Scientist: The target is GPN-loop GTPase 2, with this sequence: MPLYGQVIIGPPGCGKTTYCNEMSKYLKEMGRRVAIINIDPANDSLCYEAAIDVSELITVEDVMDYVNLGPNGSLIYCIEYLEKRLDWFLEKLRQFNNYYLLFDCPGQVEIYTHHNSMKNIMSAITNKLDLRLCCVQLIDCHYCSDPGKYISALLMCTSTMYQMELPHVNILSKIDVAIKHKSKLLFNLDYYTDVLSLDHLLNALQNDPLTARYHRLNKAIVSLIEGQNIVSFVPLNVKDKRTIELVRKTIDRANGYIFSPEENQNAEMLNSVMKLDINDLTLDVLEDLPKTDSTEMMQN

The starting minibinder is: MKKKWNKKTDIIEILEILALLYNDDGNFFDELSEEAWEKAADAIEMVLKGDDIDNFREFLKKVKDMIDEIIEEDEDE

A model of the two together, with the target as the first chain:
């Protein structure tokens, strides 16, 4: 019987540890046995109880202190060390042979550009444990507030999808925070989640004095991203179970997880989430704010 | 002594470096001339066509080195 799980990645501040905690709680409420595995050696404070914690083996702080490397170099060192200690990791993982696994992973760009160690670790555990994973990439919704940062997010997602070679779900996280703090979204939320055309984004880059100087580069990059045509996002507010259920559903389709009878019953109770219009998420957040703030944020 | 073009690996490297570039609020754009960025655009178009990109790899190394140096300066603070 195969095992199932998620590999959670994303830039710093995207909410990886919070996602692992809240998704684990949600899945347990649905009747799933869940174990969270911390393999990000840079994590120093977890809001969840880790079933396996790589910090017991090695941390970024230890490497920085004893090897005199910067944070990014130390992260790579830690992951290479974990790869060398794969025997330790596999032995620990075999203790959770009827659990759904959430892997809290390093999300920093450096881990994916310098070495293949993370990919090798994931490949080894999937093959040796018959583990079916979906890669879940969290991107903080504040990236949508700036055309350049949004392009950066699209590039990161595209690159990761090519490198990991797993089923892949991209998430715009913290949508409630981005809206509440008057993040200046140029477009409706569905423009950023659906990624249907980058023409309006390209125009926004050309109207920004900082990026307008490089209009040929901007156009070439947009063509590169559109030529790949593989990125879309699922919106997430961890306080809104409707979005957690949408994320769960998308991931289970990707990794092939099949509900238990208990999970089927619980899912029927949540069936109304299936009718979620993404633009309703913006309106719901604005209704929860003081009146003066909500009227300022209601621009299309 | 040309390296053989590996389209998948080279695309991944291009995407990673460009992602860092666009995330930096314009700091990296000012480090190179407008002519250098025009050459980058030409090279990306060549990659899309499947052409030889040896000169583009050299350019990407320079951009990567600048990004790495800026990151290291922040770590020292």

Colleague: All the structures and binding changes we discuss are computed predictions, not laboratory observations.

Scientist: The first mutant is I12F/L15D. In the binder's first helix, I12 rests against target Y162 and Q163, and L15 against target T158, S159 and L224. What happens?

Colleague: The predicted effect is negative, and neither new side chain is reliably placed. Burying aspartate's charge where leucine sat is a likely cost, though the bulkier F12 may contribute.

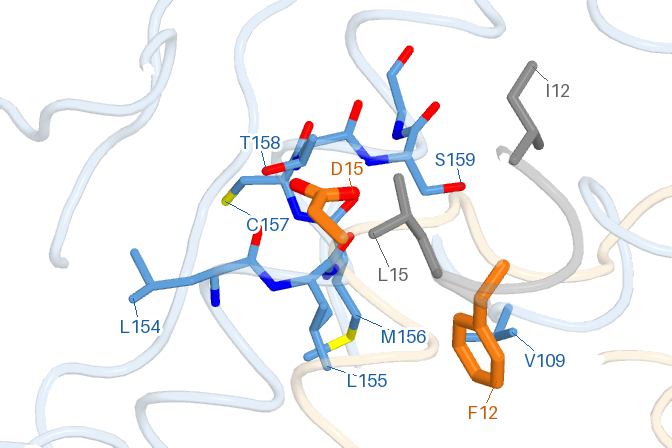
L15D/I12F is laid onto the parent's pose near target L155, T158 and S159, with old side chains gray, new ones orange and target residues blue. Dashes in these pictures mark polar contacts in a single prediction; the text counts only contacts that most of the models share.

Scientist: And L18K/F29Y? L18, in helix 1, touches target I221. F29, in the following loop, lies against target Y214 and shares a backbone hydrogen bond with it.

Colleague: That pair is predicted to destabilize the complex. The geometry is uncertain, but a charged lysine probably makes a poor partner for the target's isoleucine.

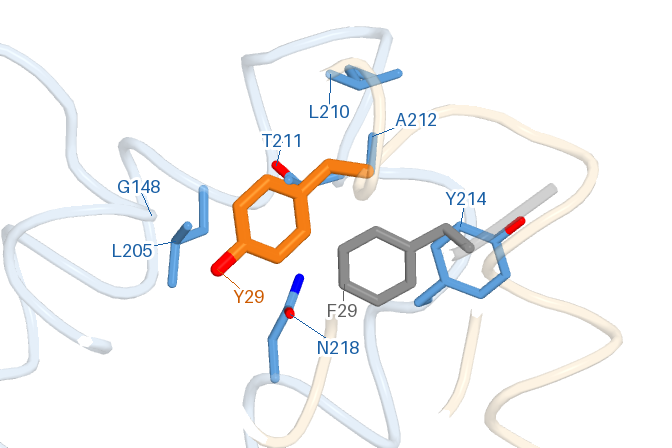
F29Y is overlaid on the parent's pose beside target Y214 and N218.

Scientist: In L21F/I44G, L21 of helix 1 has no lasting target contact, while I44 of helix 2 meets target A220 and L224.

Colleague: This is expected to hurt. No dependable pose emerges, but glycine removes a nonpolar side chain and tends to loosen helices, and either could matter.

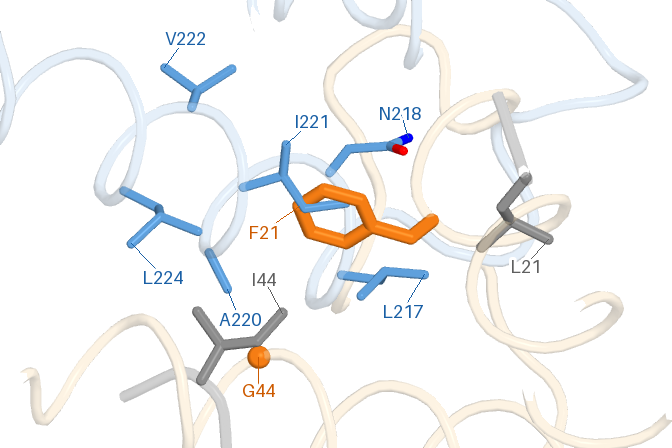
I44G/L21F is superimposed on the parent's pose near target A220, I221 and L224.

Scientist: What about L15E/L18I? Those are the leucines facing target T158, S159, L224 and I221.

Colleague: The effect is predicted to be negative, with the new contacts unresolved. Like aspartate, glutamate at binder position 15 probably puts charge where nonpolar packing is preferred.

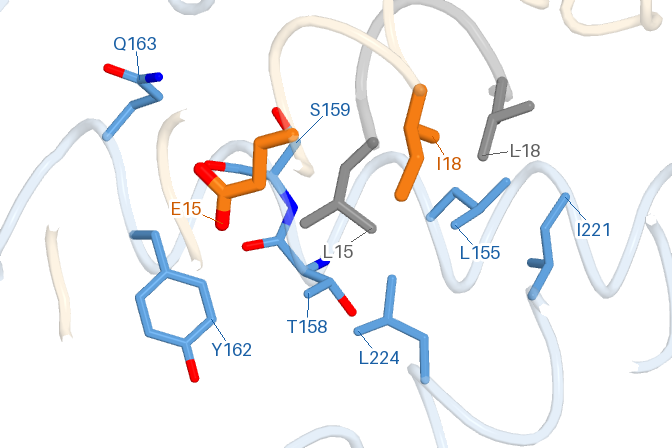
L15E/L18I is shown with target T158, S159, I221 and L224.

Scientist: Take E16L/N23T. E16, in helix 1, only grazes target V109, Y112, T113 and S159. Loop residue N23 has a backbone hydrogen bond with target K149.

Colleague: These replacements are expected to hurt. The model cannot place them firmly, and the contacts don't reveal which is responsible.

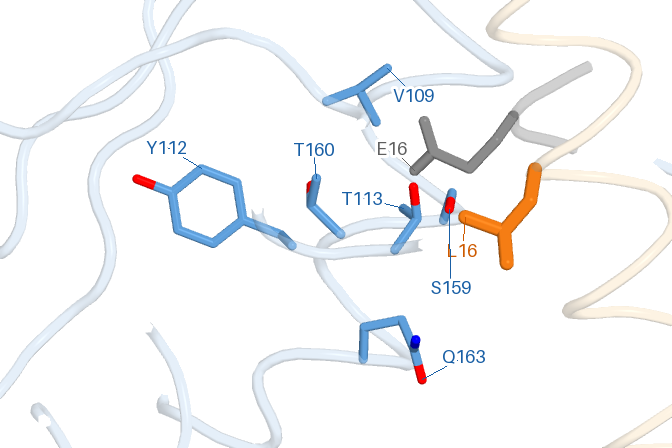
E16L appears among target V109, Y112, T113 and S159.

Scientist: How does D25E/E34D fare? The loop's D25 forms a salt bridge with target K149, and E34 in helix 2 just reaches target R213.

Colleague: Predicted binding is about unchanged, so the parent sequence stays. E25 keeps the bridge, D34 forms one with target R213, and binder I44 gains contact with target I221. Exposed salt bridges often add little, because water competes for the charges.

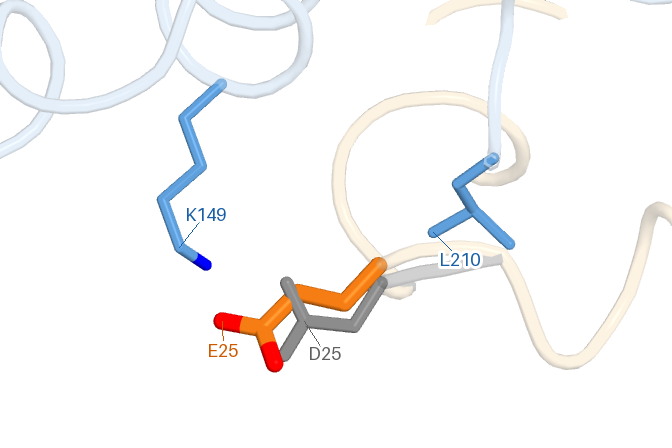
D25E is shown beside target K149 and L210.

Scientist: F29Q/E38R replaces the ring against target Y214, along with E38 of helix 2, which has a salt bridge and a backbone hydrogen bond with target R216.

Colleague: The model predicts a destabilized complex, without a clear arrangement. R38 may repel the target's arginine, and glutamine may pack less well than the ring.

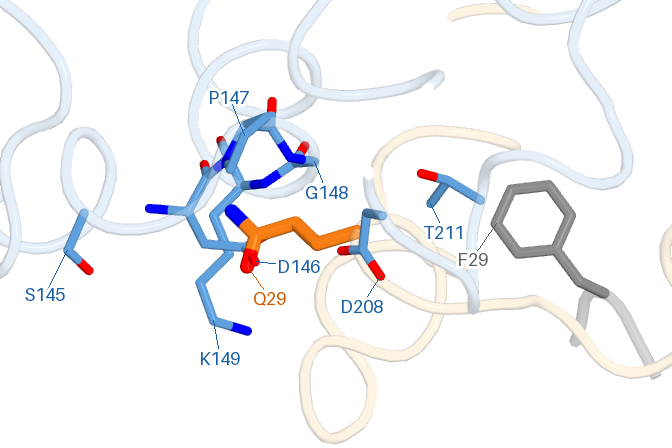
F29Q is laid onto the parent's pose near target G148, K149 and T211.

Scientist: And K8L/L20Y, both in helix 1? K8 touches target Y162 and pairs with the charge of target E165, while L20 has no regular partner.

Colleague: The predicted effect is roughly neutral, and the mutant isn't kept. That salt bridge may be dispensable, although the uncertain pose makes this tentative.

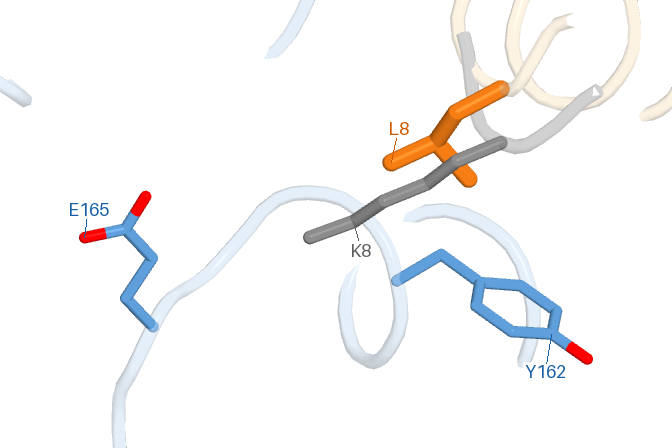
K8L is drawn with target Y162 and E165.

Scientist: E16A/E45Q removes two charges. E16 lightly brushes the target around T113, and E45 in helix 2 bridges to target R216.

Colleague: It is expected to hurt. Losing the charge pairing at E45 is plausible as a cause, but there is no trustworthy pose, and both mutants lacking E16 fall behind.

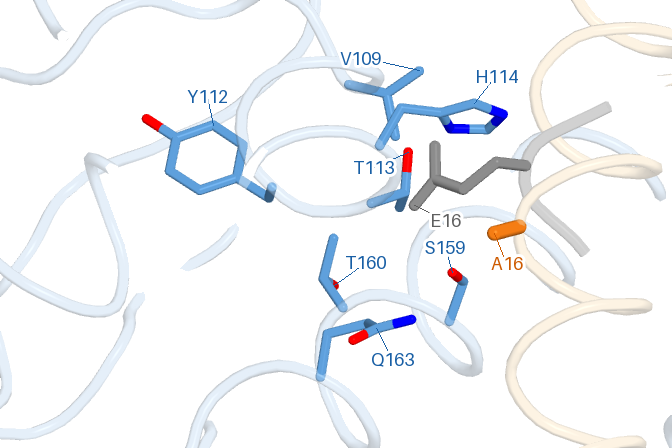
E16A is shown near target T113, H114 and Q163.

Scientist: What of F29E/A41V? F29 sits on target Y214, and A41 in helix 2 sits against target R216.

Colleague: Its predicted effect is negative. The placement is unsettled, so I can only suggest that glutamate loses aromatic packing or valine crowds a tight spot.

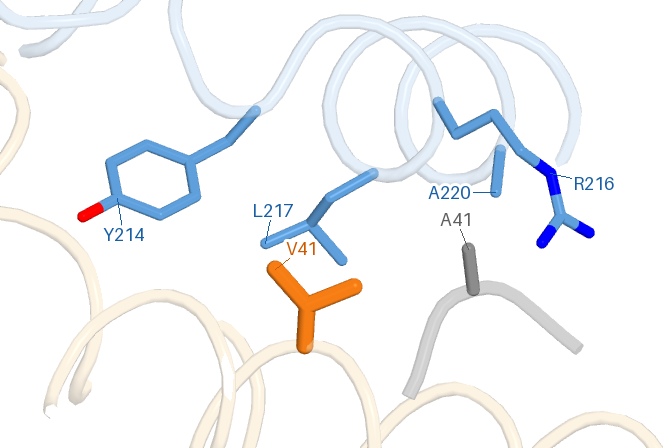
A41V is overlaid on the parent's pose by target R216, L217 and A220.

Scientist: Consider I12T/D42L. I12 touches target Y162 and Q163, and D42 in helix 2 has a salt bridge with target R216.

Colleague: Little change is predicted, and the starting design remains the parent sequence. T12 meets target S159 and Y162, L42 leans on target R216, and binder E38 loses its backbone hydrogen bond to that arginine. The new packing may offset the losses.

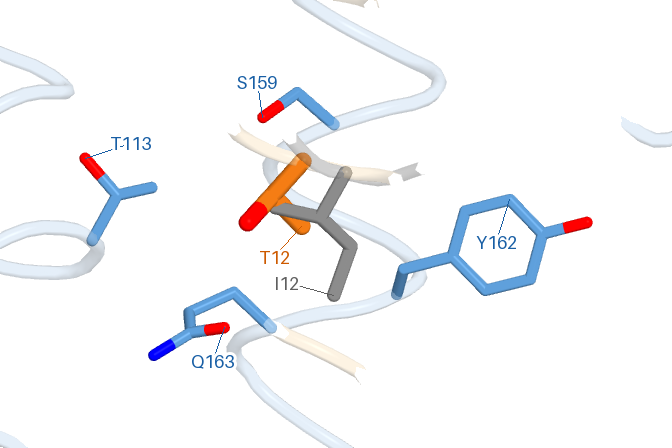
I12T appears with target S159, Y162 and Q163.

Scientist: In A19T/W37V, A19 of helix 1 touches target L155 and has a backbone hydrogen bond with target S152. W37 of helix 2 lies against target Y214 and L217.

Colleague: This mutant is predicted to stabilize the complex and becomes the parent sequence. The binder shifts, with T19 now meeting target V109 while V37 keeps the tryptophan's partners. Binder L18 and Y22 both gain target L155, and N23 loses its backbone bond to target K149. The shift may improve nonpolar packing, but neither replacement can be credited alone.

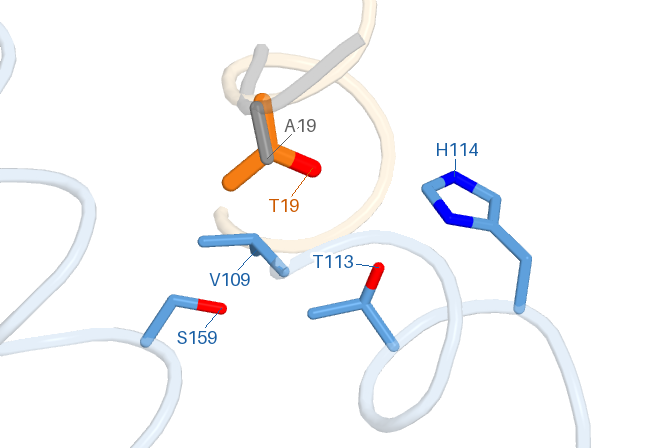
A19T is shown near target V109, T113 and H114, with the old binder laid onto the new pose.

Scientist: From that parent, what does L15T/S33D do? L15 now contacts target T158, S159 and Y162, and loop residue S33 skims target R213.

Colleague: The predicted effect is negative. The new contacts are unclear, but threonine is shorter and more polar than leucine and probably fills its space poorly.

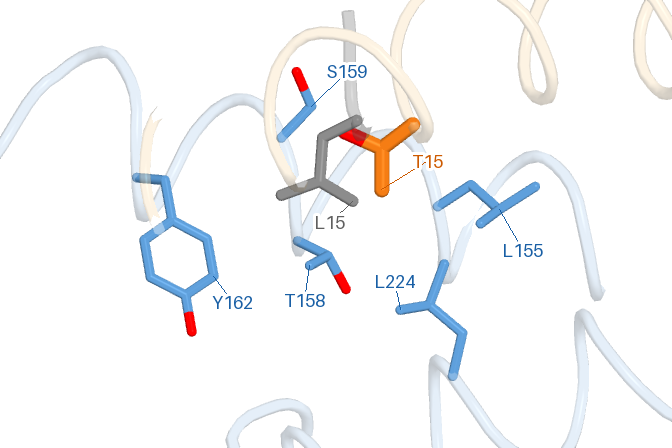
L15T is drawn among target T158, S159 and Y162.

Scientist: And D24P/V47F? The loop's D24 hardly reaches target Y143, and V47 in helix 2 makes no consistent target contact.

Colleague: Together they are expected to help, and both are carried forward. P24 makes a backbone hydrogen bond with target Y143, while F47 and binder I11 both gain packing against target L224. The larger ring may extend the nonpolar interface, and proline may stiffen the loop.

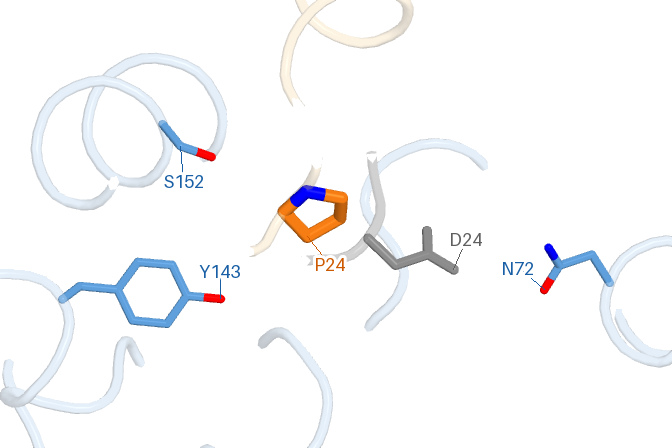
D24P is shown with target N72, Y143 and S152.

Scientist: How about L18K/Y22H? L18 contacts target L155 and I221. The loop's Y22 touches those two plus target I151 and S152, and hydrogen-bonds to target N218.

Colleague: It is predicted to destabilize the complex severely. No reliable pose results, but both replacements make a shared, largely hydrophobic contact more polar, which could explain so large a loss.

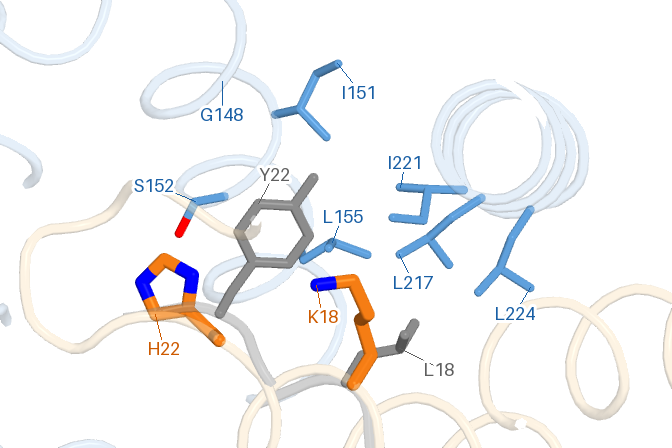
Y22H/L18K appears with target I151, S152, L155 and I221.

Scientist: L18V/G26W changes the same leucine, plus a loop glycine in glancing contact with target G148, K149 and S152.

Colleague: That is expected to hurt. V18 keeps target L155 but loses I221, and W26 finds no steady partner. Binder P24 trades its bond to target Y143 for packing on target K149. Since mutants with isoleucine or lysine at position 18 also fall behind, leucine's shape may matter as well as its hydrophobicity.

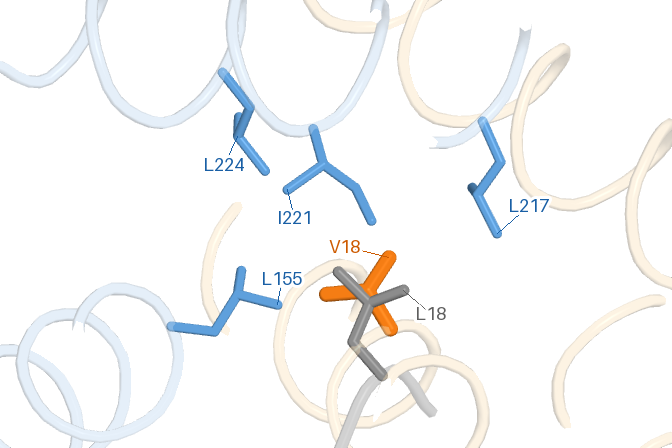
L18V is shown beside target L155, L217 and I221.

Scientist: What about F29L/E38D? In this parent, F29 no longer has a persistent target contact, while E38 has its salt bridge and backbone hydrogen bond with target R216.

Colleague: The predicted effect is strongly positive, and both are kept. Yet L29 has no steady target contact, and D38 only brushes target R216. Elsewhere, binder F28 gains target N218 and I221, and Y22 gains target G148, while K8 loses target Y162 and P24 its bond to target Y143. The replaced residues' own contacts don't explain the gain; perhaps the loop settles differently, letting F28 pack.

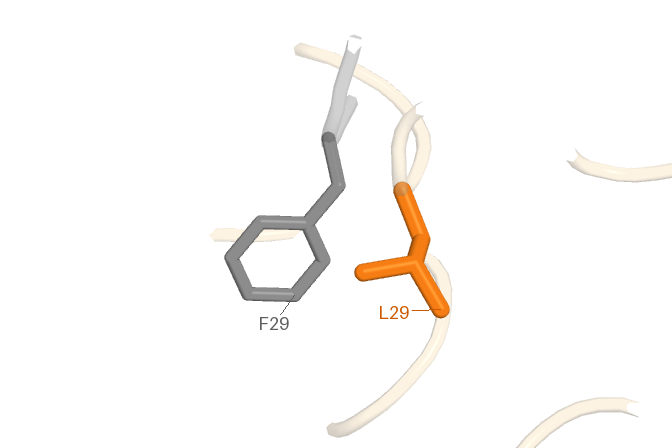
F29L is shown with no target residue close enough to draw.

Scientist: Which design is best overall?

Colleague: That one, which carries A19T/D24P/F29L/W37V/E38D/V47F. It is predicted to bind far better than the start, with a confidently modelled interface. Its sequence is: MKKKWNKKTDIIEILEILTLLYNPDGNFLDELSEEAVDKAADAIEMFLKGDDIDNFREFLKKVKDMIDEIIEEDEDE

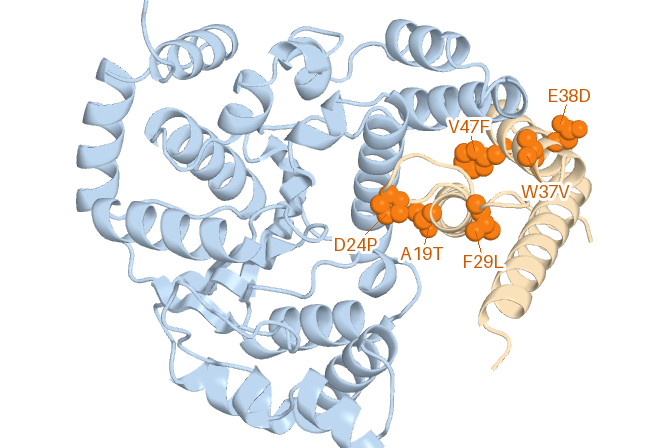
The whole final complex has the target in pale blue, the binder in pale orange and the side chains that differ from the start as orange spheres.

Scientist: So what does this target want from a binder?

Colleague: The predictions favor broad nonpolar coverage of the target helices bearing L155 and Y162, and L217, I221 and L224. That means leucines at binder positions 15 and 18, flanked by I11 and I12, and aromatic rings at 22 and 28 in the loop. Helix 2 continues the surface with compact V37, A40 and A41 and the larger hydrophobic I44, F47 and L48.

Around this core, binder D42 and E45 pair with target R216, K8 pairs with target E165, and E16 hydrogen-bonds to target H114 and Q163. Binder K8 and D42 look replaceable in the starting design, whereas E16 and E45 are safer kept.

The predictions disfavor charged or smaller side chains at binder positions 15 and 18, histidine at 22, glycine at 44, and a positive charge facing target R216. They favor T19 with V37, P24 with F47, and L29 with D38. Because every replacement comes with a partner, each preference at a single position remains an inference.